# Mutations in an antibody Fv against spermine/spermidine acetyltransferase

The target was spermine/spermidine acetyltransferase from Vibrionaceae.

Target sequence: MSLELRKINQHNFYEICQLKVAPHQRNLVDTNALSLAEANFMPCAWFKGVYLENVPIGFILINADPERLSLWRLMIDSSRQNKGYGREAIRLLKSELVKEFCVSELYTSVVPGPDSPIDFYISCGFQRTGEWVEGREIELSVSLVA

Starting Fv: VH: QVQLQESGPGLVKPSETLSLTCTVSGFSVSEYQVHWVRQAPGKGLEWLGVMDSDGSTNYNTPFTSRLTISVDTSKNQFSLKLSSVTAADTAVYYCARRSDYALAHWGQGTLVTVSS VL: EIVLTQSPDFQSVTPKEKVTITCRASQSVYKRLHWYQQKPDQSPKLLIKHASTLLSGIPSRFSGSGSGTDFTLTINSLEAEDAATYYCQQKYGSPLTFGQGTKLEIK

All structures and binding effects described here were predicted by computation, not measured at the bench.

## CDR-H2 and neighboring heavy-chain loops

The predicted affinity conferred by H:D54Q/R98T trailed that of the parent sequence, here the starting Fv. (H: and L: mark the binder's heavy and light chains, unprefixed residues are the target's, and each chain is numbered sequentially.) The mutations removed a negative charge from CDR-H2 and a positive charge from CDR-H3. Neither Fv could be placed reliably on the target, so contacts offered no explanation. The parent was kept.

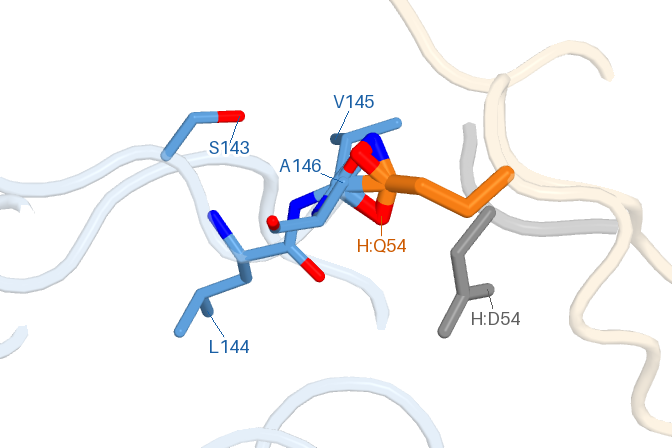
H:D54Q near target Ser143, Leu144, Val145 and Ala146, with the old binder laid onto the new pose, the old side chain gray, the new one orange and target residues blue. Each close-up shows one of several predicted models, with close polar atoms joined by dashes; some don't hold up in repeat predictions, and the text doesn't count them.

Introduced into the parent sequence, H:Q33Y/D52K produced a loss in computed binding. This design put an aromatic ring in CDR-H1 and reversed a charge in CDR-H2. Its binding mode remained uncertain, and the loss could not be assigned to either mutation. Both were dropped.

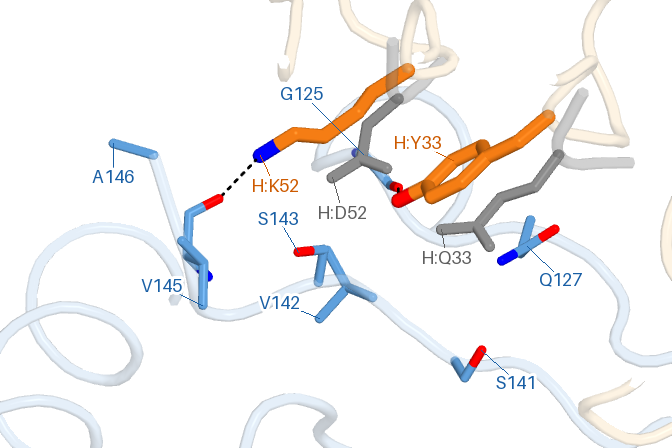
H:Q33Y/D52K with target residues including Gly125, Gln127, Ser141 and Ser143.

Once H:D52T was made, the binder was predicted to grip the target far more tightly than the parent sequence did. The previously unresolved complex took on a defined pose, in which H:Thr52 of CDR-H2 only grazed target Gly125 and Gln127. So little contact suggested that the benefit came from replacing a poorly accommodated charge with a small neutral side chain. This design became the parent.

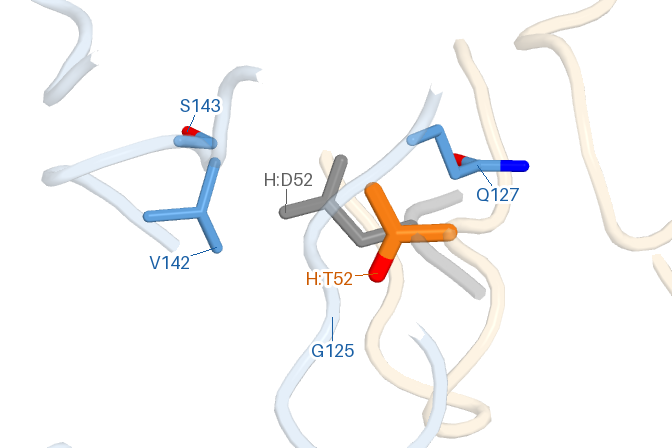
H:D52T with target Gly125, Gln127, Val142 and Ser143.

## CDR-H1 at target Arg128

If tested, H:E31Y was expected to come out about level with the parent sequence. H:Glu31 had packed against target Arg128, forming a salt bridge and a backbone-to-backbone hydrogen bond with it. Tyrosine gave up the salt bridge but kept the rest, adding a hydrogen bond to Asp119 and packing against Ile122. The exchange appeared roughly even, and glutamate stayed.

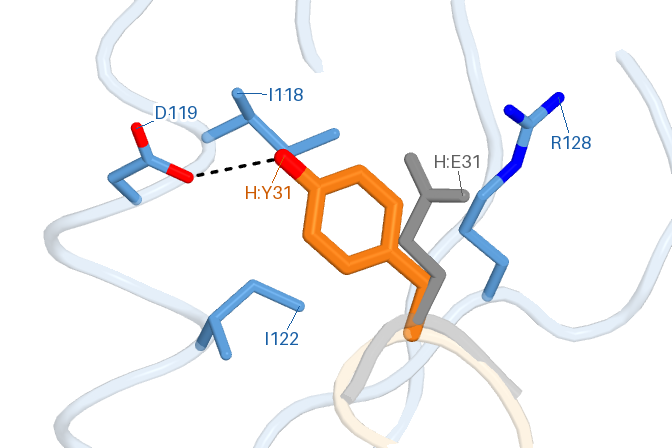
H:E31Y with target Ile118, Asp119, Ile122 and Arg128.

With H:E31I, the modelled affinity fell far below that of the parent sequence. Where glutamate had engaged target Arg128 through both side chain and backbone, isoleucine gave no dependable pose. It lacks the polar tip that glutamate and tyrosine share, and its branching near the backbone may also have disturbed the main-chain pairing. The mutation was discarded.

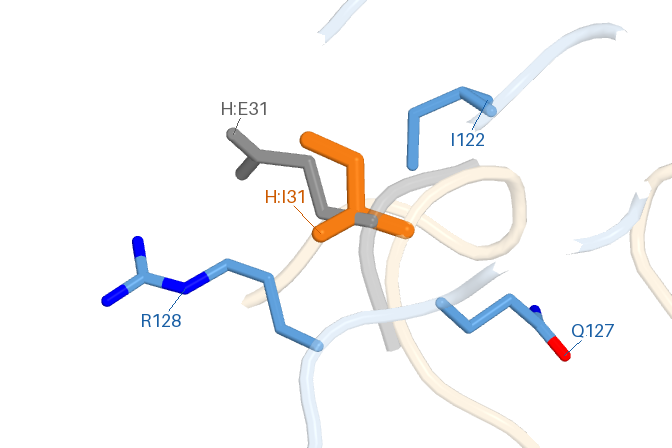
H:E31I with target Ile122, Gln127 and Arg128.

## CDR-L3 at target Ser104 and Glu105

Placed in the parent sequence, L:Y92M reduced predicted binding. L:Tyr92 had hydrogen-bonded to the backbone of target Pro66 and rested against Val103. Methionine preserved the main-chain bonds to Ser104 but lost those side-chain contacts, lying against Glu67 instead. A hydrogen bond from H:Tyr101 to Glu139 also disappeared. The ring and hydroxyl probably provided anchoring that a flexible thioether could not, and tyrosine was retained.

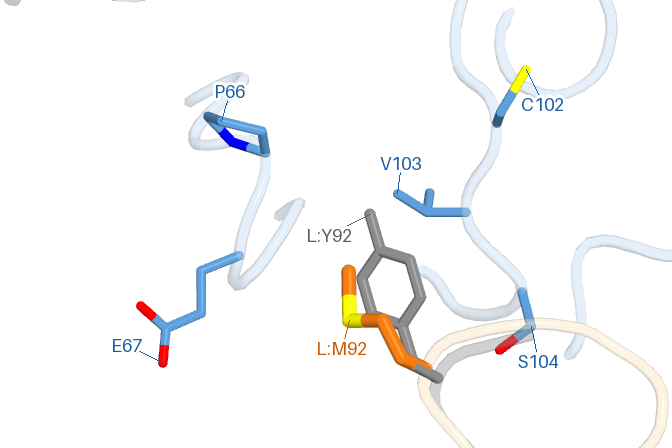
L:Y92M with target Pro66, Glu67, Cys102, Val103 and Ser104.

After L:K91H, the binder was predicted to hold the target much more loosely than the parent sequence did. L:Lys91 had formed a salt bridge with target Glu105 and bonded through its backbone to Ser104, whereas the histidine design had no reliable placement. Shorter and mostly uncharged at neutral pH, histidine probably could not sustain the ion pair. Lysine stayed.

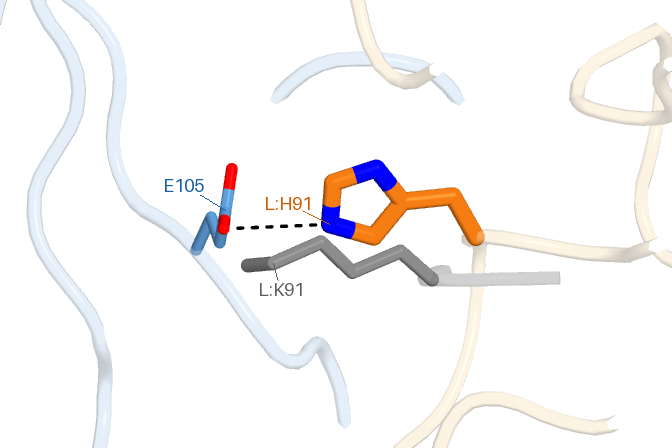
L:K91H with target Glu105.

## CDR-H2, CDR-H3 and CDR-L1

In a test, H:T57S was expected to finish far behind the parent sequence. Both threonine and serine merely brushed target Ala146, so the local contact in CDR-H2 did not explain the loss. Elsewhere, hydrogen bonds vanished between H:Ser30 and Gln127, H:Ser53 and Phe126, and L:Lys91 and Ser104, while H:Val29 gained a backbone bond to Gln127 and H:Asp100 packed against Glu131. The threonine methyl may have supported the loop's shape and thus the wider fit. The parent was unchanged.

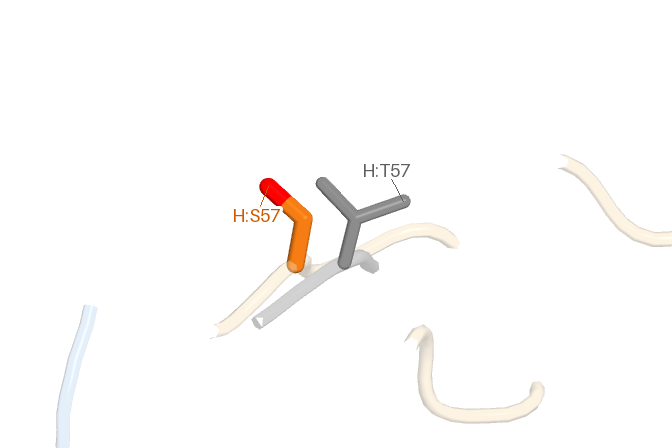
H:T57S, with no target residue near enough to be drawn.

The computed affinity conferred by H:A102G/L:R32D exceeded that of the parent sequence. In CDR-H3, neither H:Ala102 nor its glycine replacement made lasting contact with the target. In CDR-L1, L:Arg32 had hydrogen-bonded to the backbone of target Glu67 and both bonded to and packed against Tyr107, but it also sat near the positive Arg68. Aspartate made no persistent contact, and H:Tyr101 lost its packing against Tyr107. Relief of charge repulsion may have outweighed these losses, or glycine may have eased CDR-H3 into place, but the effects were not separated. Both mutations were carried forward.

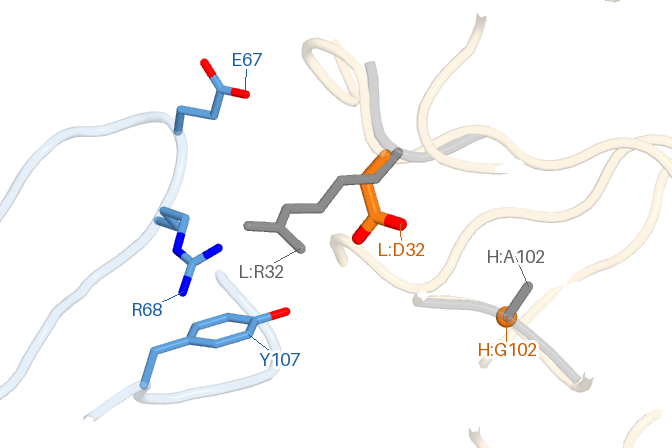
H:A102G/L:R32D with target Glu67, Arg68 and Tyr107.

Added to this parent sequence, H:T52Y caused a large loss in predicted binding. Threonine had lightly touched target Gly125, Gln127 and Ser143. Tyrosine pressed against Ser143, while H:Asp54 lost its packing against Cys124 and H:Tyr101 gained a hydrogen bond to Arg68. The bulky ring probably displaced CDR-H2, consistent with a site suited to a small neutral residue. Threonine was kept.

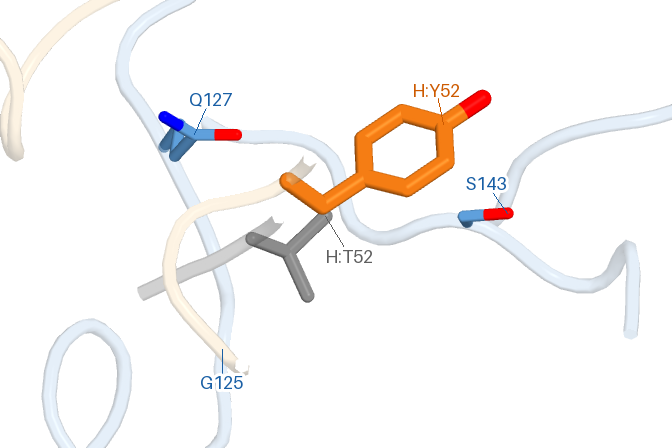
H:T52Y with target Gly125, Gln127 and Ser143.

## CDR-H1 along target Gln127 to Gly130

Once H:Y32W was in place, the modelled grip on the target was tighter than that of the parent sequence. Like tyrosine, H:Trp32 bonded through its backbone to target Gln127 and packed against Arg128, but it also reached Gly130. Neighboring H:Glu31 gained packing against Ile122 and Arg128. The broader indole plausibly covered the surface left open by glycine's lack of a side chain. This design became the parent.

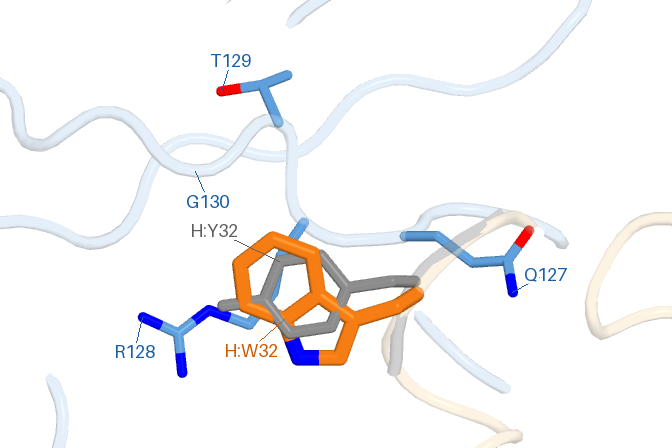
H:Y32W with target Gln127, Arg128, Thr129 and Gly130.

## The charges at target Arg128 and Glu105

If assayed, H:E31W/L:K91H was expected to rank far behind the parent sequence. The mutations removed the salt-bridge partners of target Arg128 and Glu105, and no trustworthy pose emerged. Because L:K91H alone had already been strongly unfavorable, the design said little about H:Trp31. Neither mutation was kept.

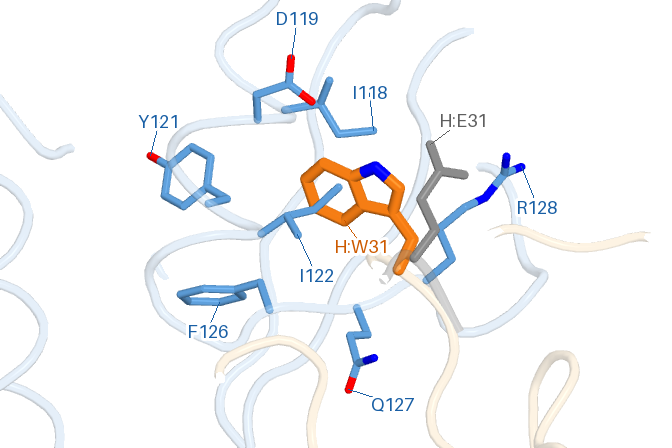
H:E31W near target Asp119, Ile122, Gln127 and Arg128, with the variant laid onto the earlier design's pose.

For L:K91D, predicted affinity lagged far behind that of the parent sequence. The lysine that had paired with target Glu105 and bonded to Ser104 became an acid, and the complex lost its defined arrangement. Aspartate probably repelled Glu105. Together with the histidine result, this pointed to a need for a long, positively charged side chain, and lysine remained.

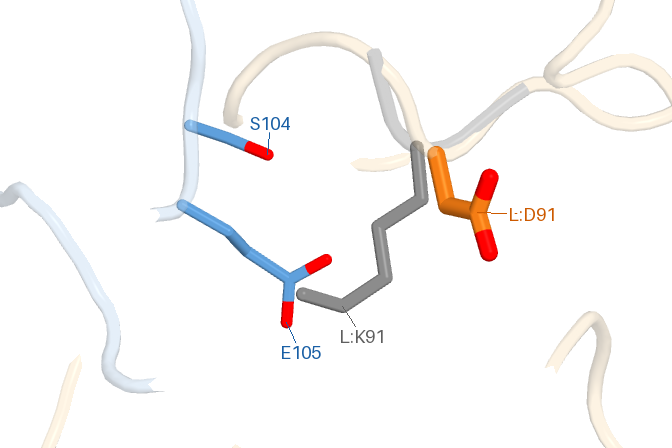
L:K91D near target Ser104 and Glu105, with the variant superposed on the earlier design's pose.

Introduced together into the parent sequence, H:R98N/L:Y30W sharply lowered computed binding. H:Arg98 in CDR-H3 had formed a salt bridge with target Glu105 and hydrogen bonds with Tyr107 and Ser141, while L:Tyr30 in CDR-L1 had lain against Pro66 and Glu67. The new design could not be positioned with confidence. Losing arginine's charge and reach was a plausible cause, although the larger light-chain ring could also have interfered. Both mutations were dropped.

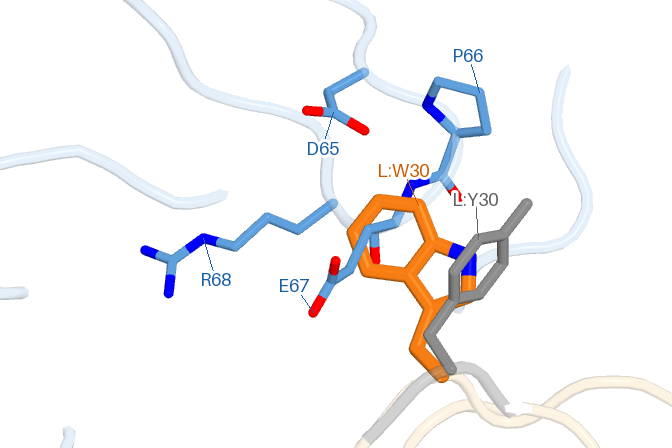
L:Y30W near target Asp65, Pro66, Glu67 and Arg68, with the variant overlaid on the earlier design's pose.

## Heavy-chain residues around target Gln127

With H:S53I made, the binder was predicted to grip far more loosely than the parent sequence. H:Ser53 in CDR-H2 had hydrogen-bonded to the backbones of target Ile122 and Phe126, packed against Ile122 and Gln127, and bonded to Gln127 through its own backbone. Isoleucine only skimmed Ile122. With more bulk and no hydroxyl, it apparently could not occupy this polar niche. Serine was retained.

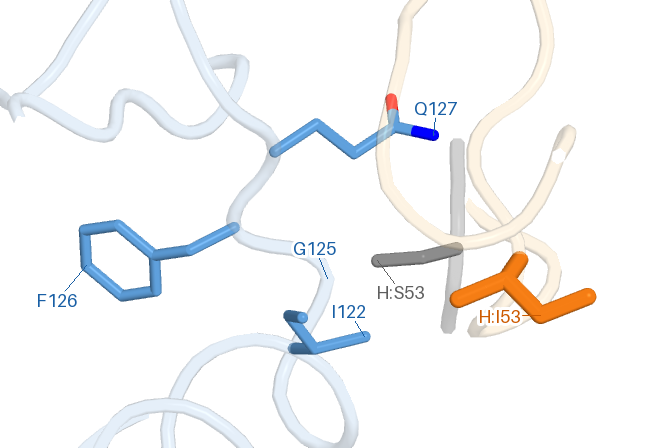
H:S53I with target Ile122, Gly125, Phe126 and Gln127.

Put to a test, H:Q33T was expected to come out far behind the parent sequence. In CDR-H1, threonine kept glutamine's packing against target Gln127 and added a backbone hydrogen bond to it. H:Trp32 and H:Arg98 gained packing against Thr129, and H:Tyr101 bonded to Arg68. However, H:Ser30 and H:Ser53 lost their backbone bonds to Gln127, and H:Ser53 no longer packed against it. The original network around Gln127 seemed to matter more than the added contacts, and glutamine stayed.

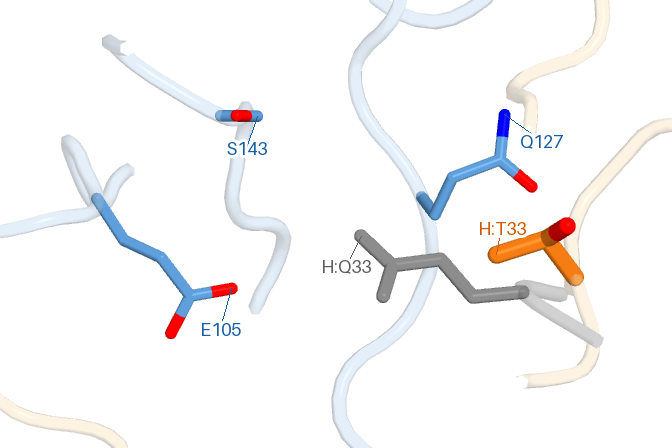
H:Q33T with target Glu105, Gln127 and Ser143.

## The whole interface

The best design carried H:Y32W/D52T/A102G and L:R32D. It had a confidently modelled interface and far stronger predicted binding than the starting Fv.

Final Fv: VH: QVQLQESGPGLVKPSETLSLTCTVSGFSVSEWQVHWVRQAPGKGLEWLGVMTSDGSTNYNTPFTSRLTISVDTSKNQFSLKLSSVTAADTAVYYCARRSDYGLAHWGQGTLVTVSS VL: EIVLTQSPDFQSVTPKEKVTITCRASQSVYKDLHWYQQKPDQSPKLLIKHASTLLSGIPSRFSGSGSGTDFTLTINSLEAEDAATYYCQQKYGSPLTFGQGTKLEIK

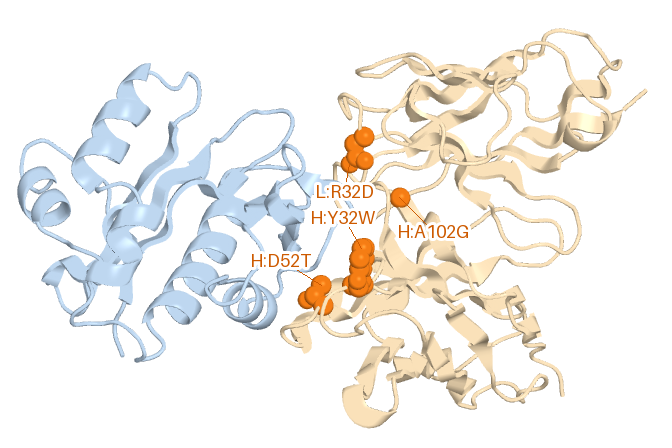
The final complex, with the target pale blue, the binder pale orange and side chains that differ from the start as orange spheres.

Along target Ile122 to Gly130, the predictions favored close backbone pairing supported by glutamate or tyrosine at H:31, tryptophan at H:32, glutamine at H:33 and the small hydroxyl side chain of H:Ser53. Threonine was preferred at H:52 and H:57 despite making little direct contact.

Around target Glu105, they favored long, positive side chains, clearly at L:Lys91 and less certainly at H:Arg98, which was never mutated alone. L:Tyr92 supplied a ring and hydroxyl that suited Val103 and Pro66. Aspartate at L:32, replacing an arginine near target Arg68, was favored in combination with glycine at H:102.

The predictions argued against charge or bulk at H:52, isoleucine at H:31 or H:53, loss of the positive charge at L:91, and mutations that disturbed the hydrogen bonds around target Gln127, even when they added contacts elsewhere.